User: The target is a bacterial MIP18 family-like domain-containing protein: MKMNKQEIAQFELNTLELLKNVMDPEIEINIVDLGLIYELYYDGDKKINVVMTFSTPSCPLGDTIKTNIQETIKQKYPNFTIDIDVVFHPQWNTAMVSEEGKRILGL

The starting nanobody, numbered sequentially along its chain, is: EVQLVESGGGLVQPGGSLRLSCAASGFFIILVSMYWVRQAPGKGLEWVSEIINNGGYTKYADSVEGRFTISRDNAKNTLYLQMNSLRPEDTAVYYCAKPNYGDDDDDDYFYSRGQGTLVTVSS

Folding the sequences together gives this model.
């Protein structure tokens, strides 16, 4: 066991907060407030798994968003491996947007 | 460590209501999907409901849809199940659950659950 569960949980929460620096290029708010991050896991060492979606199933800028996630995390944790799984179930909808995101988008 | 503590069960008459709570510690529920499952006397586990981390998607077993409502309060790290129009067949021990990945390189996918809370629906 590398880290205890409380330390892993705090790291995961900190990483989720860090992803607020990643913007959706089509919907000008960050991907966390937009509700695109479904799950986030840290193995206690150097691997992070992110389960996410896009606001449209055929997002043409999906590679850009994934690249920005990688760069944002590696800016703080340069030797980490970040696996990003893109899923389309459940399908994203506006109920997934945070209260701050709803204010910005006029929802 | 990871801990899930269910509460709110009890004896209720048919047609009654109960609200179950699940207090989580050792992880933050905002990071994962959460689930309710139940086990009726002498039976196996039955999936009841799920909710994604931000609450924007919920799903229910056919047997409870329209009567049960799953919800979460991420600030309190607590999961809820509102149970209305209870029936004798809802009698079970109810557990909340979270997904895990296997340790290290294991691909085993499994769930952590608490001790459960007993719901008895009887006149």
């Amino acid at each position: 066991m590398k880290m205890n569960k409380q330390e892993i949980a705090q790291f995961e929460l900190n990483t989720l907060e860090l992803l607020k620096n990643v913007m959706d290029p089509e919907i000008e708010i960050n991907i966390v407030d937009l509700g695109l991050i479904y799950e986030l896991y840290y193995d206690g060492d150097k691997k992070i798994n992110v389960v996410m979606t896009f606001s449209t199933p055929s997002c043409p800028l999906g590679d850009t968003i994934k690249t920005n996630i990688q760069e944002t995390i590696k800016q703080k944790y340069p030797n980490f491996t970040i696996d990003i799984d893109v899923v389309f179930h459940p399908q994203w909808n506006t109920a997934m947007v945070s209260e701050e995101g709803k204010r910005i988008l006029g929802l | 460590e990871v801990q899930l503590v269910e509460s709110g069960g009890g004896l209720v008459q048919p047609g009654g209501s109960l609200r179950l709570s699940c207090a989580a510690s050792g992880f933050f529920i905002i990071l994962v999907s959460m689930y309710w499952v139940r086990q009726a006397p002498g039976k196996g586990l039955e999936w009841v409901s799920e909710i994604i981390n931000n609450g924007g998607y919920t799903k229910y077993a056919d047997s409870v849809e329209g009567r049960f409502t799953i919800s979460r309060d991420n600030a309190k790290n607590t999961l809820y199940l509102q149970m209305n129009s209870l029936r004798p067949e809802d009698t079970a021990v109810y557990y909340c659950a979270k997904p895990n990945y296997g340790d290290d390189d294991d691909d085993d996918y499994f769930y952590s659950r608490g001790q459960g809370t007993l719901v008895t629906v009887s006149s």

All structures and binding effects here are computed, and none has been tested by experiment.

The first trial puts tyrosine in place of binder Leu31, a CDR1 residue that touches target Glu12, Leu13 and Leu16 and shares a backbone hydrogen bond with target Leu40. Could you check whether this gives the target a stronger partner than the starting design, our reference?

Expert: No, a far weaker one is predicted, with no reliable binding pose. The ring is probably too bulky for this spot against the target helix. The reference stays.

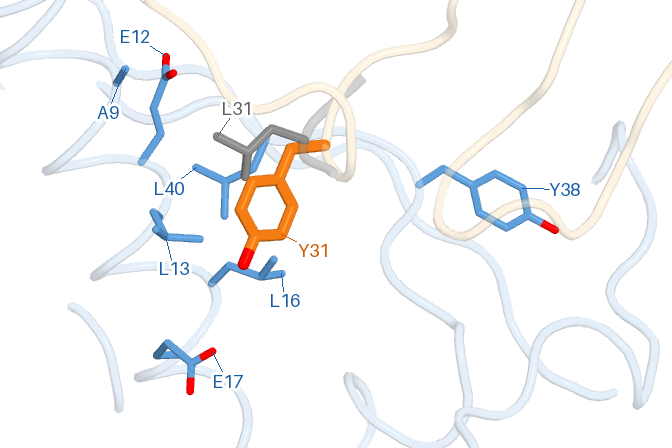
Tyrosine (orange) in place of Leu31 (gray), overlaid on the reference pose, with target residues including Glu12, Leu13 and Leu16 in blue. Throughout, dashed lines are the polar contacts of just the one model drawn; some don't hold up in repeat predictions, and the text doesn't count them.

User: Next come asparagine in place of Ile52, threonine in place of Tyr57 and aspartate in place of Tyr109. Ile52 touches target Tyr38, Pro90 and Met96; Tyr57 hydrogen-bonds to target His89 and rests against it and Pro90; Tyr109 grazes target Glu39. Verdict?

Expert: Strongly detrimental in the model, which finds no dependable pose, so all three are dropped. Lost hydrophobic packing in CDR2 could be responsible, but no mutation is isolated.

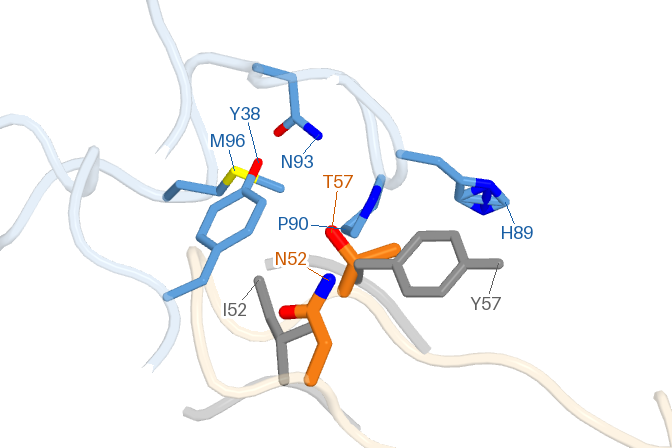
Asparagine and threonine in place of Ile52 and Tyr57, overlaid on the reference pose near target Tyr38, His89 and Pro90.

User: Binder Val32 leans on target Tyr41. Classify binding with tyrosine in place of Val32 as increased, decreased or unchanged.

Expert: Essentially unchanged, by prediction, so valine stays. The new ring only brushes target Glu12 and Tyr41. Binder Tyr101 gains packing and a hydrogen bond with target Glu39, while binder Leu31 loses its backbone bond, and these changes may cancel.

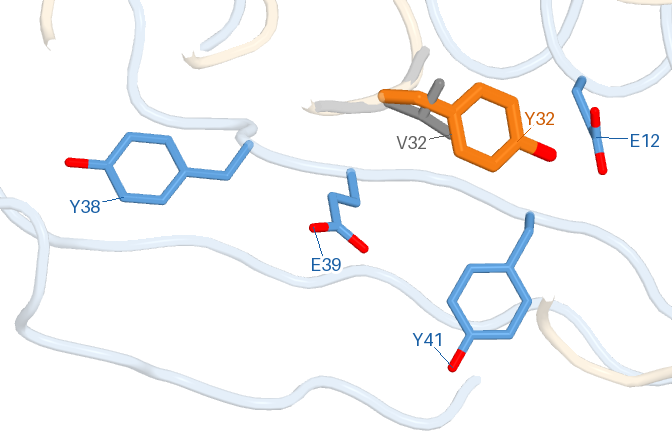
Tyrosine in place of Val32, near target Glu12, Glu39 and Tyr41.

User: Does methionine in place of Tyr57, the partner of target His89 and Pro90, sacrifice binding strength?

Expert: Yes, much predicted strength is sacrificed, and the binder's placement becomes uncertain. Methionine lacks the ring and hydroxyl that make those contacts, which may matter in this particular reference. Tyrosine stays.

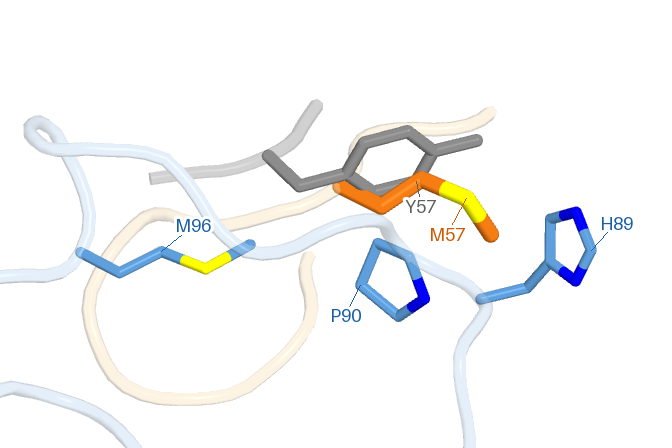
Methionine in place of Tyr57, with target His89, Pro90 and Met96.

User: Binder Ser33, in CDR1, scarcely reaches target Glu39. Could you check whether proline in place of Ser33 makes a stronger partner?

Expert: Yes, a far stronger one in the model, and it becomes the reference. Proline sits against target Glu39, which also gains packing and a hydrogen bond from binder Tyr109. Binder Tyr57 reaches target Met96, although binder Ile52 leaves target Tyr38 and Pro90, and binder Asn53 loses a hydrogen bond. Proline restricts the backbone and may hold CDR1 in a favorable shape.

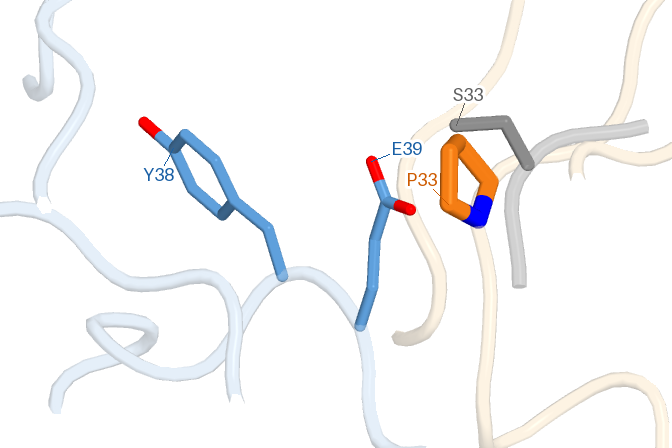
Proline in place of Ser33, beside target Tyr38 and Glu39.

User: Verdict on arginine in place of Val32, which still touches target Tyr41?

Expert: Beneficial, as predicted binding improves, and this is the new reference. Arginine keeps that contact, forms a salt bridge with target Glu12 and hydrogen-bonds to the backbone of target Leu40. Its reach and positive charge probably supply what valine and tyrosine cannot. Binder Ile52 and Asn53 recover their lost contacts, while CDR2 gives up several with target Met96.

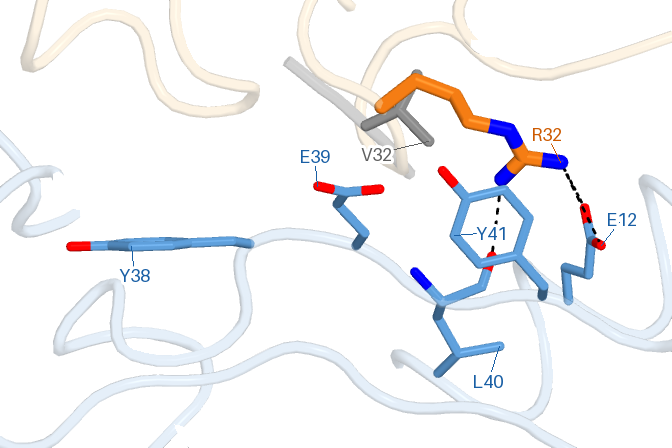
Arginine in place of Val32, among target Glu12, Leu40 and Tyr41.

User: Binder Tyr57 still meets target His89 and Pro90. Is binding increased, decreased or unchanged with serine in place of Tyr57?

Expert: About unchanged in the prediction, and the reference stays. Serine touches target Pro90 but loses His89, so the ring appears dispensable here. The contacts don't explain why methionine fares so differently, though the improved CDR1 may now cushion the loss.

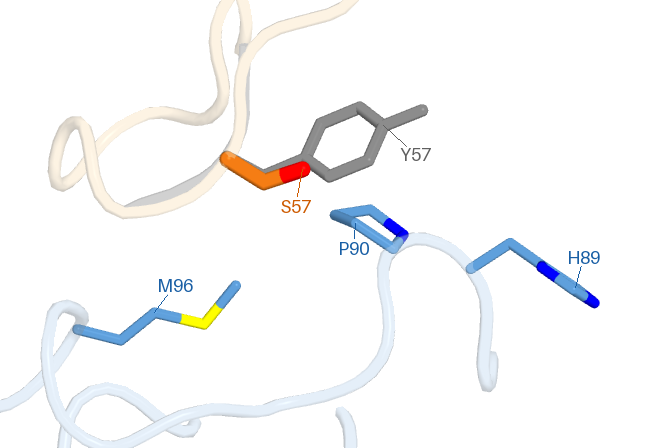
Serine in place of Tyr57, with target His89, Pro90 and Met96.

User: Now take glutamine in place of Gly26, valine in place of Leu31 and valine in place of Gly56. Gly26 skims target Lys5, Gln6 and Ala9; Leu31 contacts target Glu12, Leu16 and Leu40; Gly56's backbone hydrogen-bonds to target Asn93. Does this sacrifice strength?

Expert: No, predicted strength is roughly preserved, though the set is not kept. Gln26 meets target Lys5, and Val56 trades target Asn93 for Met96. Val31 loses target Leu16 but retains Glu12 and the backbone bond to Leu40, suggesting that a smaller aliphatic residue can serve. Gains and losses elsewhere may balance.

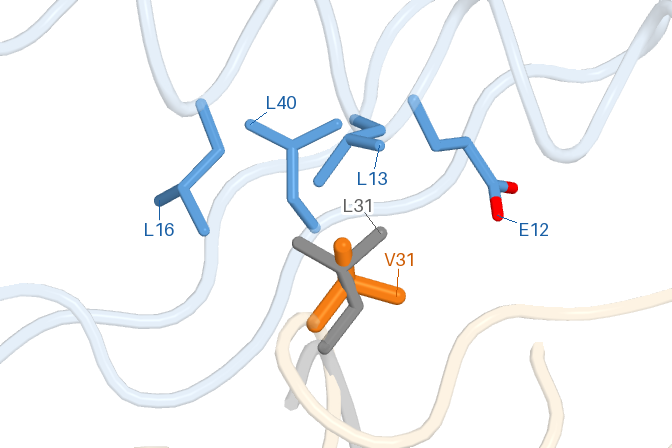
Valine in place of Leu31, near target Glu12, Leu16 and Leu40.

User: This trial combines glutamine in place of Gly26, tyrosine in place of Asp103 and aspartate in place of Tyr109. The glycine only skims the target helix, and neither CDR3 residue has a lasting target contact. Could you check whether the target gets a stronger partner?

Expert: Yes, a stronger one is predicted, and all three enter the reference. Gln26 touches target Lys5 as binder Val2 lets go of it. Tyr103 lies against target Tyr41, Tyr42 and Asp43, while Asp109 makes no consistent contact. Added packing might help, but no single mutation can take the credit.

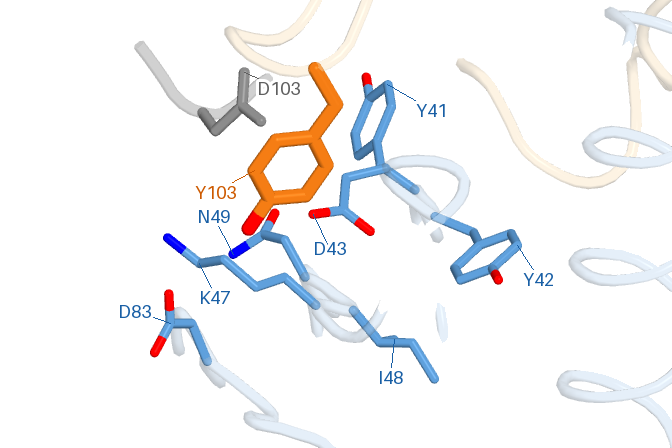
Tyrosine in place of Asp103, with the old binder overlaid on the new pose near target Tyr41, Tyr42 and Asp43.

User: Verdict on valine in place of Tyr103, which covers those three target residues?

Expert: Neutral in the model, so tyrosine stays. Valine has no stable contact, while binder Tyr101 picks up target Asp43. The packing of Tyr103 therefore seems unnecessary for the preceding gain.

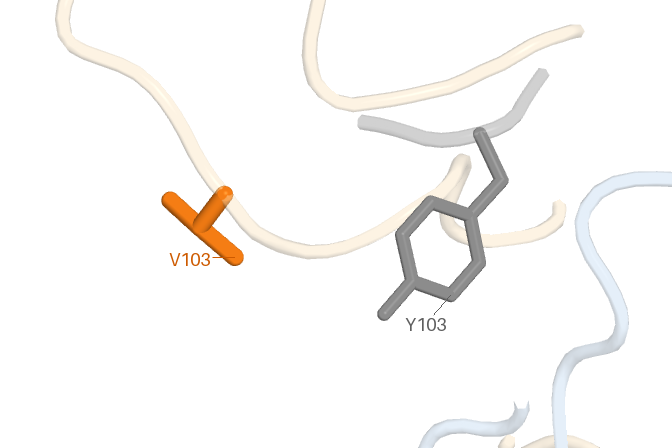
Valine in place of Tyr103, with the old binder overlaid on the new pose and no target residue close enough to draw.

User: Consider tyrosine in place of Phe27 and phenylalanine in place of both Ile30 and Leu31. Phe27 grazes target Ala9, Ile30 touches target Leu16, and Leu31 meets target Glu12, Leu16 and Leu40. How would you classify the effect on binding?

Expert: Greatly decreased, by prediction, with no trustworthy pose. The reference stands. Crowding against the helix would fit the earlier result with tyrosine at binder position 31, though any of the three could contribute.

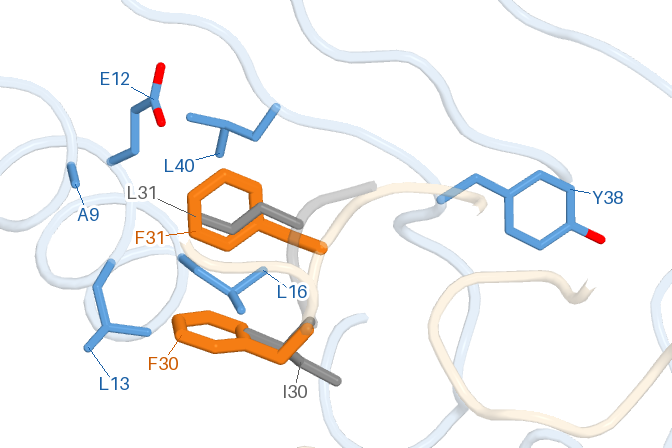
Phenylalanine in place of Ile30 and Leu31, overlaid on the reference pose near target Glu12, Leu13 and Leu16.

User: Next is serine in place of both Leu31 and Ile52, with threonine in place of Tyr57. Leu31 has those same contacts, Ile52 touches target Tyr38 and Pro90, and Tyr57 meets target His89 and Pro90. Is strength sacrificed?

Expert: Yes, modelled strength falls sharply and no convincing pose emerges, so none is kept. Small polar side chains probably strip hydrophobic contact from both loops at once, but their separate shares are unknown.

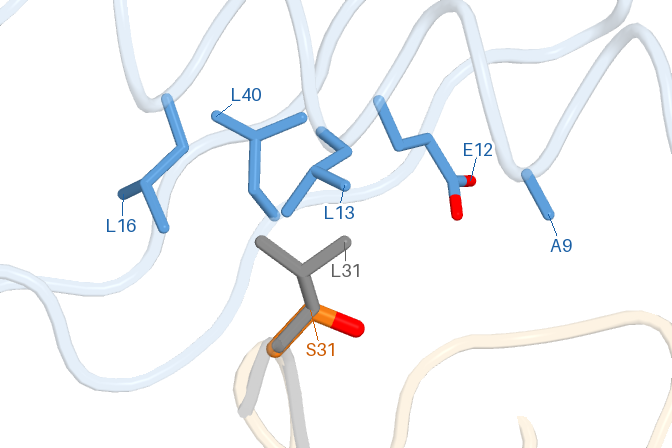
Serine in place of Leu31, overlaid on the reference pose near target Glu12, Leu16 and Leu40.

User: Binder Phe28 rests on target Ala9 and Leu13, binder Gly56 bonds to target Asn93, and binder Asp105 brushes target Lys5. Could you check whether tryptophan in place of Phe28, leucine in place of Gly56 and glutamate in place of Asp105 make a stronger partner?

Expert: No, a far weaker one is predicted, and the reference holds. Trp28 keeps the same neighbors, Leu56 trades target Asn93 for Met96, and Glu105 has no persistent contact. CDR2 gains further contacts with target Met96 but loses hydrogen bonds to the backbone of target Gly35 and Tyr38. That rearrangement or tryptophan's bulk may be costly.

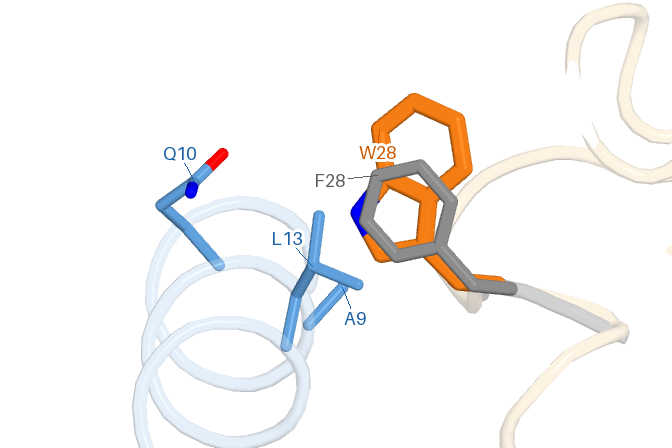
Tryptophan in place of Phe28, beside target Ala9, Gln10 and Leu13.

User: Binder Ile30 and Leu31 share target Leu16, and binder Gly56 bonds to target Asn93. Verdict on phenylalanine in place of Ile30, arginine in place of Leu31 and tyrosine in place of Gly56?

Expert: Highly detrimental in the prediction, and not carried forward. The binder shifts, with Phe30 on target Leu13, Arg31 on target Leu16, and Tyr56 on target Ser98 and Glu99. Binder position 31 loses its backbone bond and Arg32 its salt bridge. The larger side chains plausibly push CDR1 out of alignment.

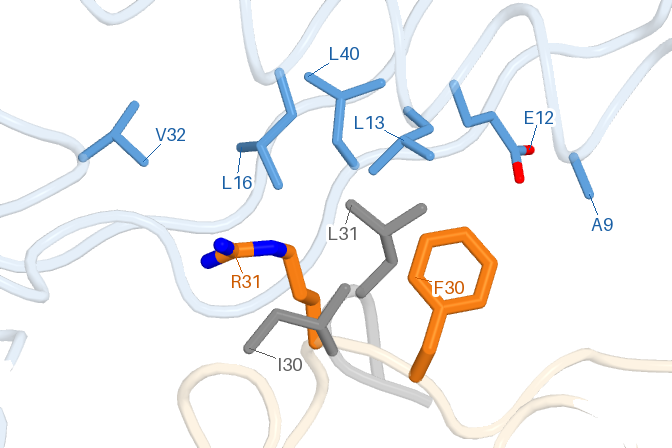
Arginine in place of Leu31 and phenylalanine in place of Ile30, near target Glu12, Leu13 and Leu16.

User: Binder Asp105 only just reaches target Lys5. Classify the effect of lysine in place of Asp105.

Expert: Computed binding is about unchanged, so aspartate stays. Lysine finds no regular partner, and tolerance of the charge reversal suggests that this position contributes little.

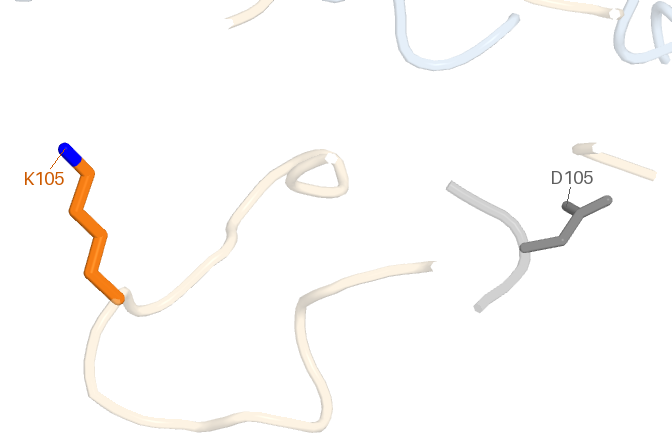
Lysine in place of Asp105, with the old binder overlaid on the new pose and no target residue near enough to show.

User: Binder Asn54 touches target Met96 and hydrogen-bonds to the backbone of target Gly35. Does serine in place of Asn54 sacrifice strength?

Expert: No, strength is expected to hold about level, and the reference stays. Serine keeps the packing without the hydrogen bond, so that bond alone seems expendable.

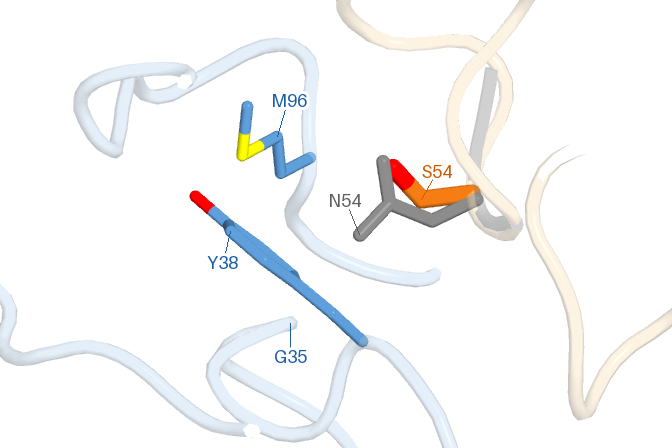
Serine in place of Asn54, with target Gly35, Tyr38 and Met96.

User: Binder Gln26 lies against target Lys5. Could you check whether tyrosine in place of Gln26 gives a stronger partner?

Expert: No, a roughly equivalent one in the model, so glutamine stays. Tyrosine also touches target Lys5, suggesting that either side chain suffices. Binder Tyr57 loses its hydrogen bond to target His89 at little apparent cost.

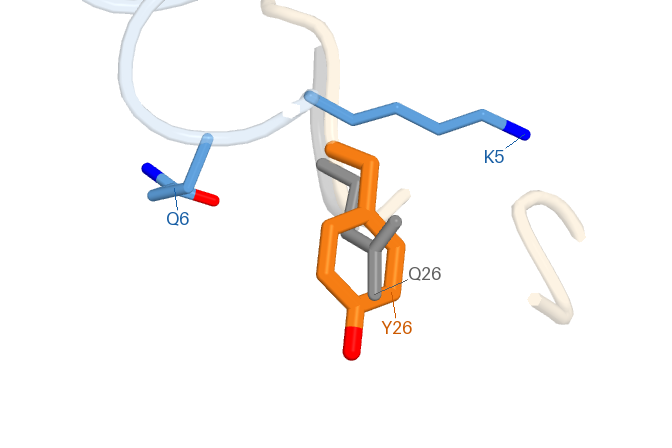
Tyrosine in place of Gln26, beside target Lys5 and Gln6.

User: Verdict on glutamate in place of Tyr103, which contacts target Tyr41, Tyr42 and Asp43?

Expert: Neutral, by prediction, leaving the reference as it is. Glutamate merely grazes target Lys2 and Asp43, and binder Tyr57 again loses its hydrogen bond. As with valine, binder position 103 seems not to need a ring, and it even accepts a negative charge.

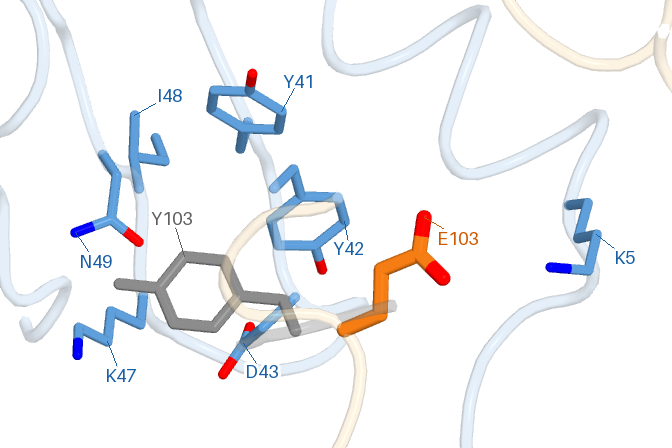
Glutamate in place of Tyr103, near target Tyr41, Tyr42 and Asp43.

User: Which design is best overall?

Expert: The one with Gln26, Arg32, Pro33, Tyr103 and Asp109, predicted to bind far better than the start: EVQLVESGGGLVQPGGSLRLSCAASQFFIILRPMYWVRQAPGKGLEWVSEIINNGGYTKYADSVEGRFTISRDNAKNTLYLQMNSLRPEDTAVYYCAKPNYGYDDDDDDFYSRGQGTLVTVSS

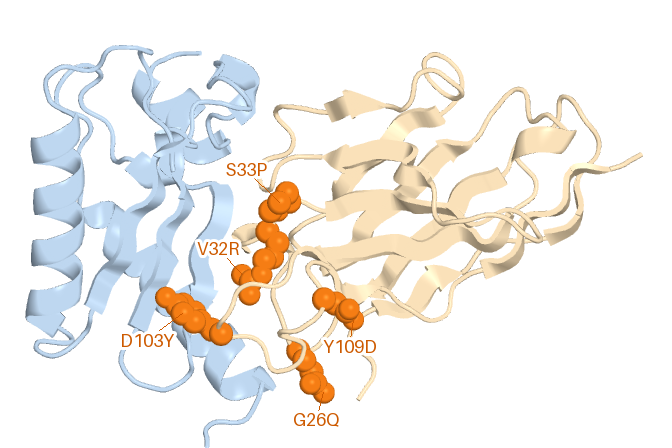
The final complex, with the target pale blue, the binder pale orange and side chains that differ from the start as orange spheres.

User: What does this target want from a binder?

Expert: The predictions most clearly favor two CDR1 residues: proline at 33, probably for loop shape, and arginine at 32, reaching target Glu12 and the backbone of target Leu40. Beside them, binder Phe28, Ile30 and an aliphatic residue at 31 cover the target helix, with position 31 also bonding to target Leu40.

In CDR2, the favored design sets hydrophobic Ile52 against target Tyr38 and Pro90, Asn53 against the target backbone, and Gly56 by target Asn93, though none is tested alone. Binder Tyr101 adds packing on target Tyr41 and Asn49. Binder positions 26, 54, 103 and 105 tolerate the single mutations tried, while 57 accepts serine in a later reference but not methionine in the starting one.

The predictions argue against an aromatic residue at binder position 31. With less certainty about individual causes, they also disfavor enlarging residues 28 or 30 together with 56, putting arginine at 31, and replacing the hydrophobic residues at 31 and 52 with small polar ones.